# A nanobody against a bacterial phosphoesterase

Target, a bacterial phosphoesterase: MRLGVISDTHDRVPAIEKAVEIFNASNVDAVLHCGDFVSPFALLPFKNLEAPLYAVFGNNDGETDGIARLFSSNGWILNQRPWSFSLDGKTIAMLHEPDGIDEMAESGNYDLIVFGHTHQKSFETRNKTMLVNPGEGCGWVKGTATLAIVDISPESCVFQTIE

Starting nanobody (numbered sequentially along the chain, as is the target): DVQLVESGGGLVHPGGSLRLSCAASGRDLRIVTMGWFRQAPGKDREFVAAIRWKRGTTYYADSVQGRFTISRDNDKNSVYLQMNSLKPEDTAVYYCAARLLERPGTNLFLEWYWGRGTQVTVSS

The two are predicted to dock like this:
Amino acid sequence: MRLGVISDTHDRVPAIEKAVEIFNASNVDAVLHCGDFVSPFALLPFKNLEAPLYAVFGNNDGETDGIARLFSSNGWILNQRPWSFSLDGKTIAMLHEPDGIDEMAESGNYDLIVFGHTHQKSFETRNKTMLVNPGEGCGWVKGTATLAIVDISPESCVFQTIE
Amino acid sequence: DVQLVESGGGLVHPGGSLRLSCAASGRDLRIVTMGWFRQAPGKDREFVAAIRWKRGTTYYADSVQGRFTISRDNDKNSVYLQMNSLKPEDTAVYYCAARLLERPGTNLFLEWYWGRGTQVTVSS
Repeated sequence: MRLGVISDTHDRVPAIEKAVEIFNASNVDAVLHCGDFVSPFALLPFKNLEAPLYAVFGNNDGETDGIARLFSSNGWILNQRPWSFSLDGKTIAMLHEPDGIDEMAESGNYDLIVFGHTHQKSFETRNKTMLVNPGEGCGWVKGTATLAIVDISPESCVFQTIE
Repeated sequence: DVQLVESGGGLVHPGGSLRLSCAASGRDLRIVTMGWFRQAPGKDREFVAAIRWKRGTTYYADSVQGRFTISRDNDKNSVYLQMNSLKPEDTAVYYCAARLLERPGTNLFLEWYWGRGTQVTVSS
């Protein structure tokens, strides 16, 4: 199972457009967005995503009703964080803030934990759980916009720059 | 000239079941996704379930997960929604919807095309 992972896009529409092209070209089974979209308008380029979109809210998502309506009207799935679900027999947890991820990773209950908030890309494995922060989709805080392509079984995480 | 025609709506008691059908017709249909949305009185249209046409992968809104099952018939360009354990909250007009691959260079976004809807009423 291959997943696209992106976070912290902060209204940067051109970065989202390019991320969608990358995810479609990568033939991902789903895309996970770990929050901080900010405005509903900035999400429109996800209409060209061929894979399902799963997302959680981040701390800067103040337009919650507007974002939720846009998700539902476009067939995208959105929840409050933390959120765990099964996809193709794998247990995935989505967060925004990294609070509590150490305990979740050590529990052995998850195949993949994805999060955002820090704008710092990272990948590690603890107790067979993959932990992935894709970095920031916007590129404004750390200077480079990134996303991740994640494979579960065999385990792989590849970061890509969004130009 | 794309048409989506729904059928199978009706009145049912709580806990009951219904099966919705939708057929897509039109010239040169290249379906990316087909599925169902619904609109309850006084609410916005919301996602229910969809199936990726090429891969057959299904996905559902949380509110219907485990109760509704979407399926397809590729030869008939049709989708079906089996709705079990129906609740009063499921009362809505149900719309068949499709995302179609347009010819290159003509559209900004993969838009949903909509059917006319079929009424589902869950009432004691």

All structures and changes in binding described here were predicted by computer, and none was measured in the lab.

## CDR3 and its partners in CDR2

The first variant combined binder mutations Y59->K and L108->F. In CDR2, Y59 had rested on target P52 and I77, while L108 in CDR3 hydrogen-bonded through its backbone to target N48. The variant ranked far below the starting design, and the model could not place it reliably. Trading an aromatic ring for a charge beside two nonpolar residues may have been costly, but neither mutation was tested alone.

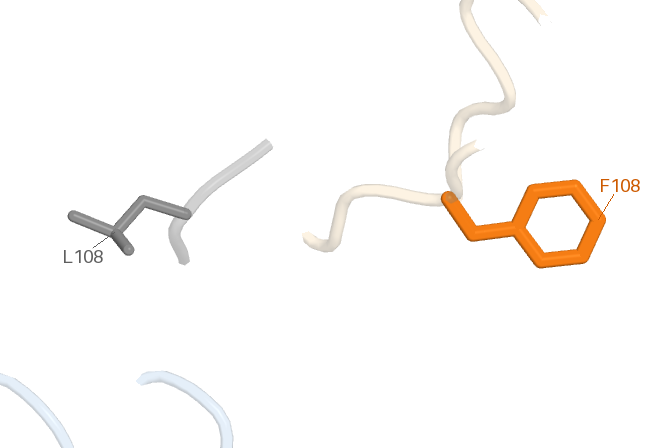
Binder L108->F overlaid on the earlier pose, with no target residue near enough to draw; close-ups show old side chains in gray, new ones in orange and target residues in blue. These views use one predicted model apiece and draw its polar contacts as dashes; the text follows the consensus of the predictions, so the two can differ.

L108->Y came with W112->D, which replaced a CDR3 tryptophan hydrogen-bonded to the backbone of target N74. By the model, this nanobody was much less likely to bind. No dependable pose emerged, perhaps because aspartate lacks both the bulk and the hydrogen-bond donor of the indole ring.

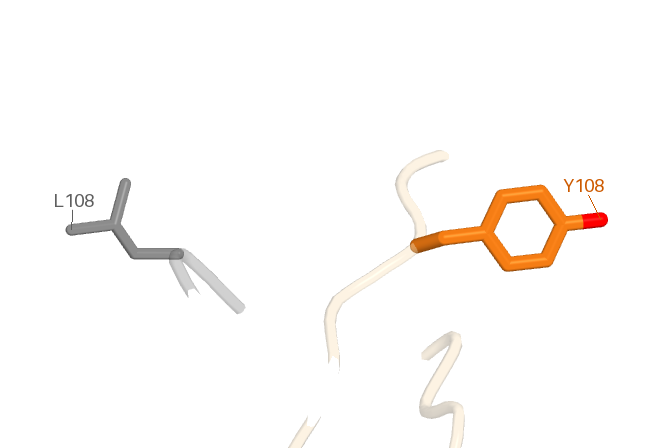
Binder L108->Y overlaid on the earlier pose, with no target residue in range.

L108->Y was also paired with R99->E in CDR3, where the arginine had bonded to the backbone of target K47 and L49. The modelled interface deteriorated sharply, leaving the binder's position uncertain. Glutamate cannot donate hydrogen bonds to backbone carbonyls, though the tyrosine could also have been responsible.

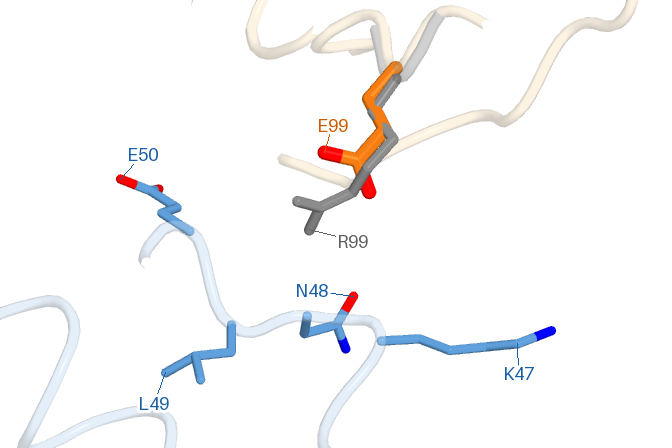
Binder R99->E overlaid on the earlier pose, beside target K47, N48, L49 and E50.

## CDR2 and the patch around target D29 and A51

R52->K changed a single CDR2 residue that lay against target A51 and P52. Although it kept the charge, it was predicted to be very harmful. No reliable complex was obtained, and the original contacts do not explain so large an effect.

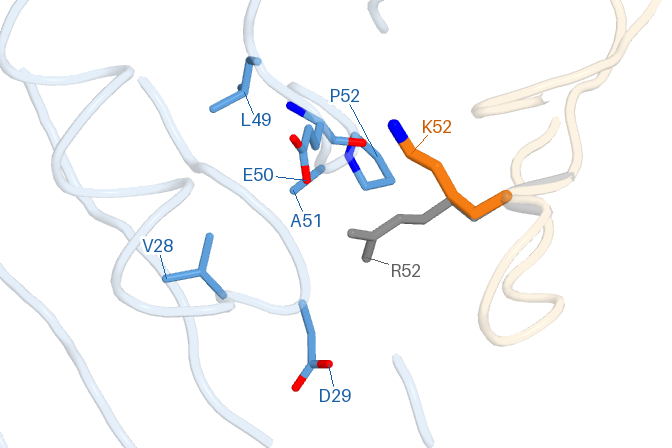
Binder R52->K overlaid on the earlier pose, with target V28, D29 and L49 to P52.

R55->L was combined with L108->P. Binder R55 had formed a salt bridge with target D29 and a hydrogen bond to the backbone of N27. The pair ranked much lower and gave no trustworthy pose. Leucine could make neither of arginine's bonds, and proline may have distorted CDR3.

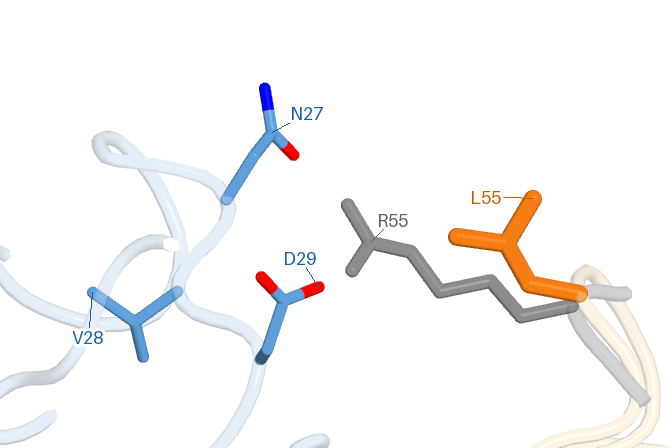
Binder R55->L overlaid on the earlier pose, near target N27, V28 and D29.

Another variant joined T33->S, at a CDR1 position without steady target contact, to R52->L, again facing target A51 and P52. It was predicted to bind more tightly and became the best design so far. S33 made no steady contact either, but L52 settled against A51, and binder K54 gained a hydrogen bond to target N27. An uncharged side chain plausibly suited this small nonpolar patch, although serine may have contributed indirectly.

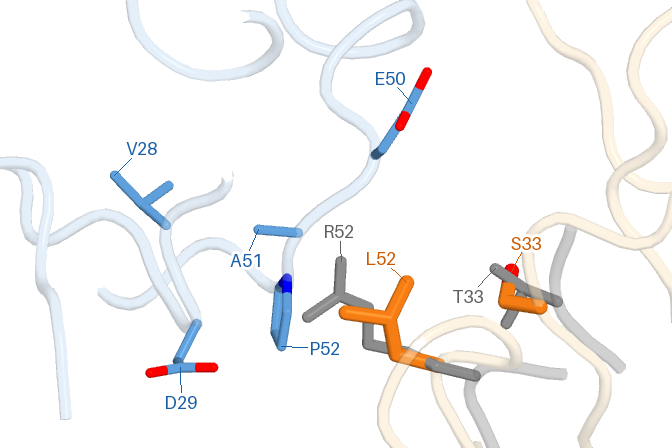
Binder R52->L and T33->S, with target V28, D29, E50, A51 and P52.

T57->I altered a CDR2 threonine that only grazed target D29. The modelled interface improved, and the mutation was kept. Isoleucine packed against D29, suggesting that its extra length filled space threonine had left open.

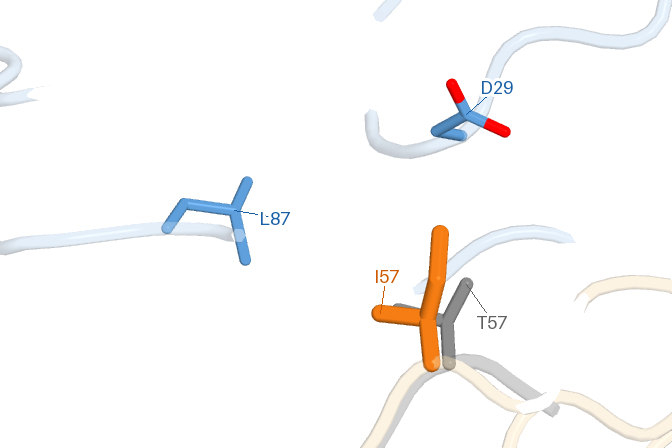
Binder T57->I, with target D29 and L87.

K54->Y replaced the CDR2 lysine bonded to target N27. This variant ranked below the best design so far. Tyrosine found no lasting contact, so the site probably preferred a flexible, positively charged hydrogen-bond donor.

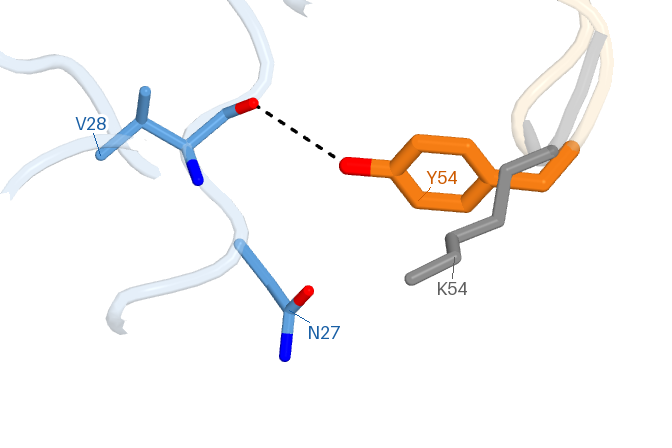
Binder K54->Y, with target N27 and V28.

## The loops around target K47 to P52

L52->W and F109->G were made together. Binder L52 by then touched both target A51 and P52, and F109 in CDR3 lay against target N48. The ranking was essentially unchanged, and neither mutation was kept. Tryptophan spread over target V28, D29, E50, A51 and P52 and bonded to the E50 backbone. Meanwhile, glycine hardly reached N48, and binder R99 lost its own bond to that same E50 backbone. Gains and losses may have cancelled.

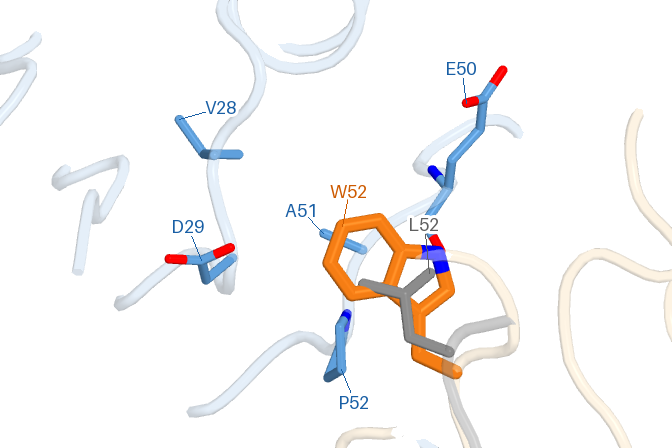
Binder L52->W, with target V28, D29, E50, A51 and P52.

L110->G removed a CDR3 side chain that packed against target N48, at a position whose backbone also bonded to that residue. Predicted binding became much weaker. Glycine only brushed target K47, the pose shifted, and binder L52 came away from target A51 and P52. The leucine therefore seemed to help seat the whole nanobody.

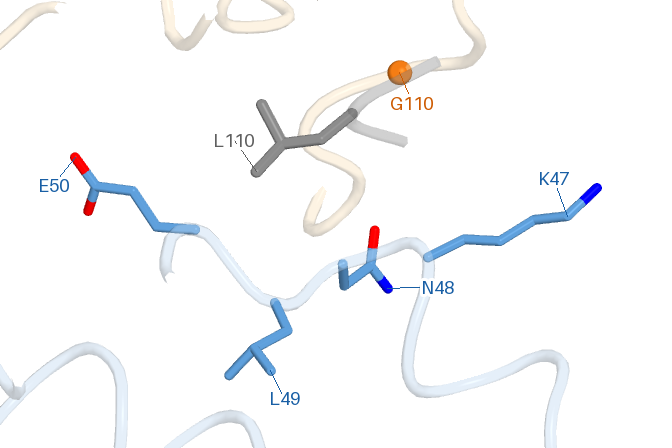
Binder L110->G, with target K47, N48, L49 and E50.

S33->Q, at the CDR1 position lacking steady contact, accompanied W112->F, at the residue bonded to the backbone of target N74. The model judged binding far less likely and found no convincing placement. Phenylalanine retained a ring but no donor for that bond, and the larger glutamine might also have crowded the binder's loops.

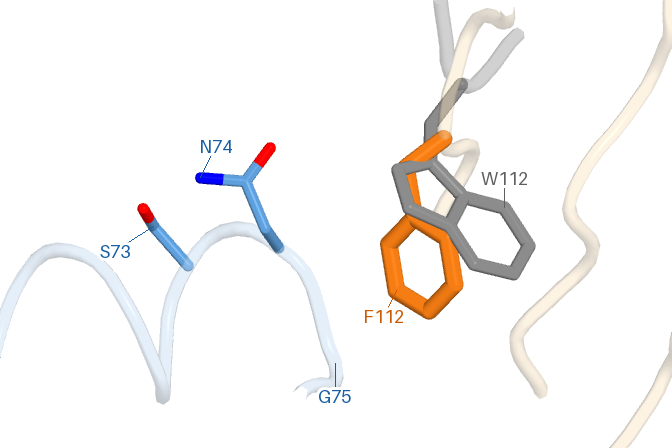
Binder W112->F, with target S73, N74 and G75.

V32->S and R55->I changed a CDR1 valine resting on target E50 and the arginine paired with target D29. Together they were predicted to do severe harm. The pose was unresolved, as with the earlier variant lacking R55. That pattern pointed to the salt bridge, though both variants carried a second mutation.

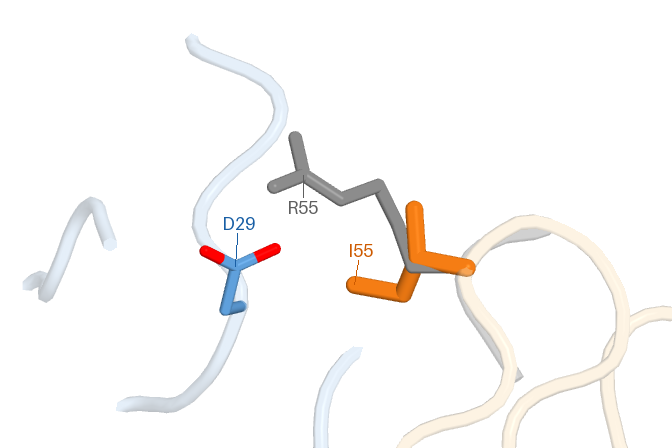
Binder R55->I overlaid on the earlier pose, beside target D29.

## CDR3 at target K47 and N48, and CDR2 at D29

I57->K and F109->T replaced binder residues packed against target D29 and N48, respectively. The variant ranked far lower. K57 formed a salt bridge with target D88, but T109 scarcely touched K47 and N48, and binder R99 lost its bond to the target E50 backbone. The new charge pair apparently could not make up for the lost contacts.

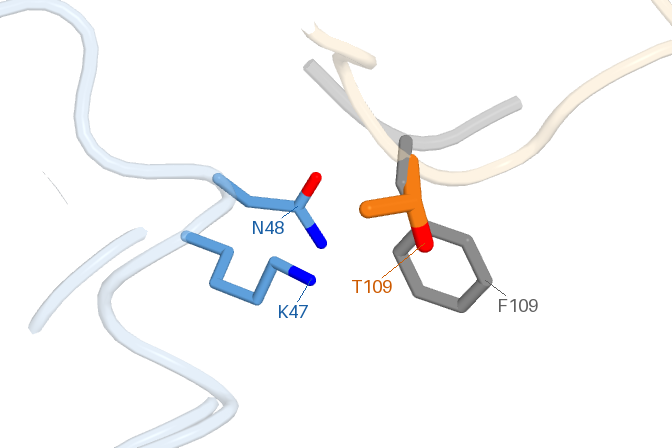
Binder F109->T, with target K47 and N48.

F109->R came with E111->D. In CDR3, F109 had leaned on target N48, and E111 had formed a salt bridge with target K47. Weaker binding was predicted. Both new residues made only glancing contact with those partners. Aspartate was probably too short to hold the bridge, and arginine did not reproduce the ring's packing.

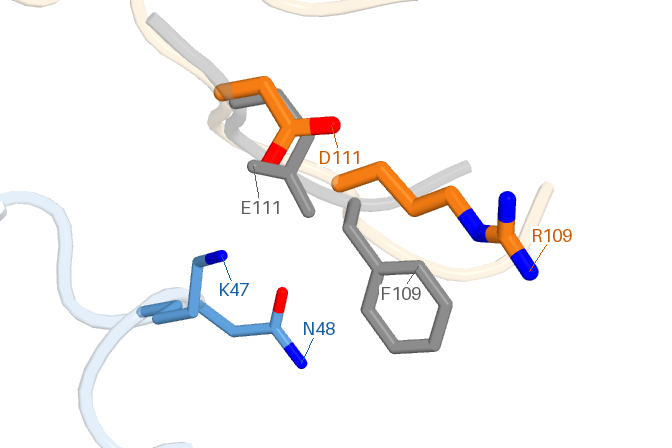
Binder F109->R and E111->D, with target K47 and N48.

K54->R and F109->Y changed the lysine bonded to target N27 and the ring against target N48. This nanobody was more likely to bind, by the model, and both mutations were carried forward. R54 packed on target N27, bonded to the backbones of N27 and V28, and formed a salt bridge with D29, while Y109 preserved the N48 packing. Arginine's multiple donors offered the likeliest explanation, but its effect was not isolated.

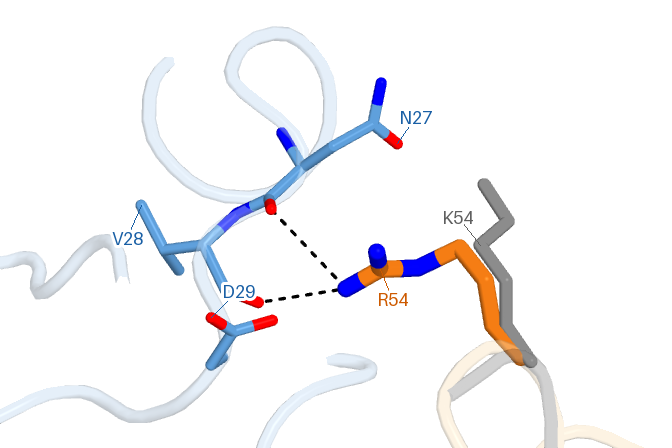
Binder K54->R, with target N27, V28 and D29.

R99->K changed the CDR3 arginine now bonded to the backbone of target L49 and E50. It was predicted to be harmless but no real help, so R99 stayed. Lysine bonded to the K47 and L49 backbones instead, and binder Y109 gained contact with target P45. Either positive donor seemed able to serve this stretch of backbone.

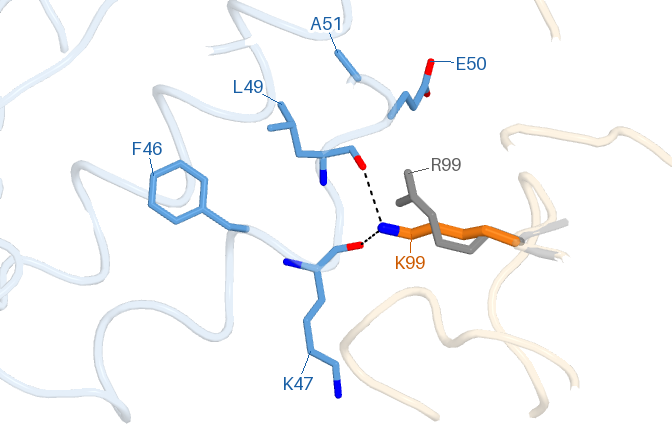
Binder R99->K, with target F46, K47, L49, E50 and A51.

## The overall interface

The best design carried T33->S, R52->L, K54->R, T57->I and F109->Y. It ranked far above the start, with a confidently predicted interface.

Final nanobody: DVQLVESGGGLVHPGGSLRLSCAASGRDLRIVSMGWFRQAPGKDREFVAAILWRRGITYYADSVQGRFTISRDNDKNSVYLQMNSLKPEDTAVYYCAARLLERPGTNLYLEWYWGRGTQVTVSS

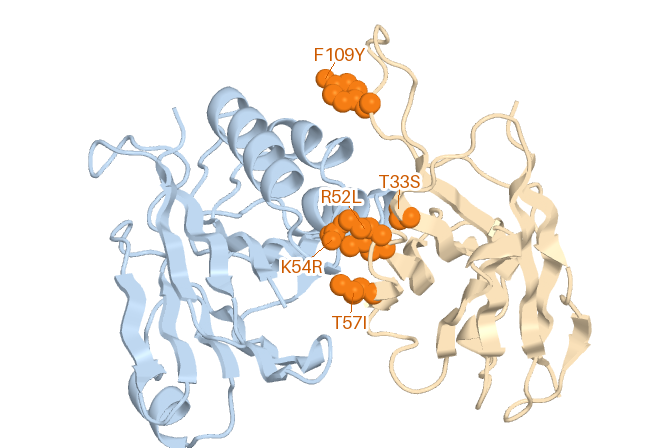
The final complex, with the target in pale blue, the binder in pale orange and side chains that differ from the start as orange spheres.

In CDR2, the predictions favor arginines at binder positions 54 and 55 facing target N27 to D29, isoleucine at 57 against D29, and leucine at 52 over A51 and P52. In CDR3, they favor a positive donor at 99 for the target backbone, an aromatic ring at 109 and leucine at 110 against N48, glutamate at 111 to reach K47, and tryptophan at 112 for the N74 backbone. Binder V32 and Y59 add packing, while the untested framework residues F37, F47 and D62 meet target S72 to G75, I77 and N79.

The clearest substitutions to avoid, by the model, are lysine at binder position 52, tyrosine at 54 and glycine at 110. Evidence for keeping V32, R55, Y59, L108, E111 and W112 is less direct, because they were changed only in pairs, but every such variant ranked lower.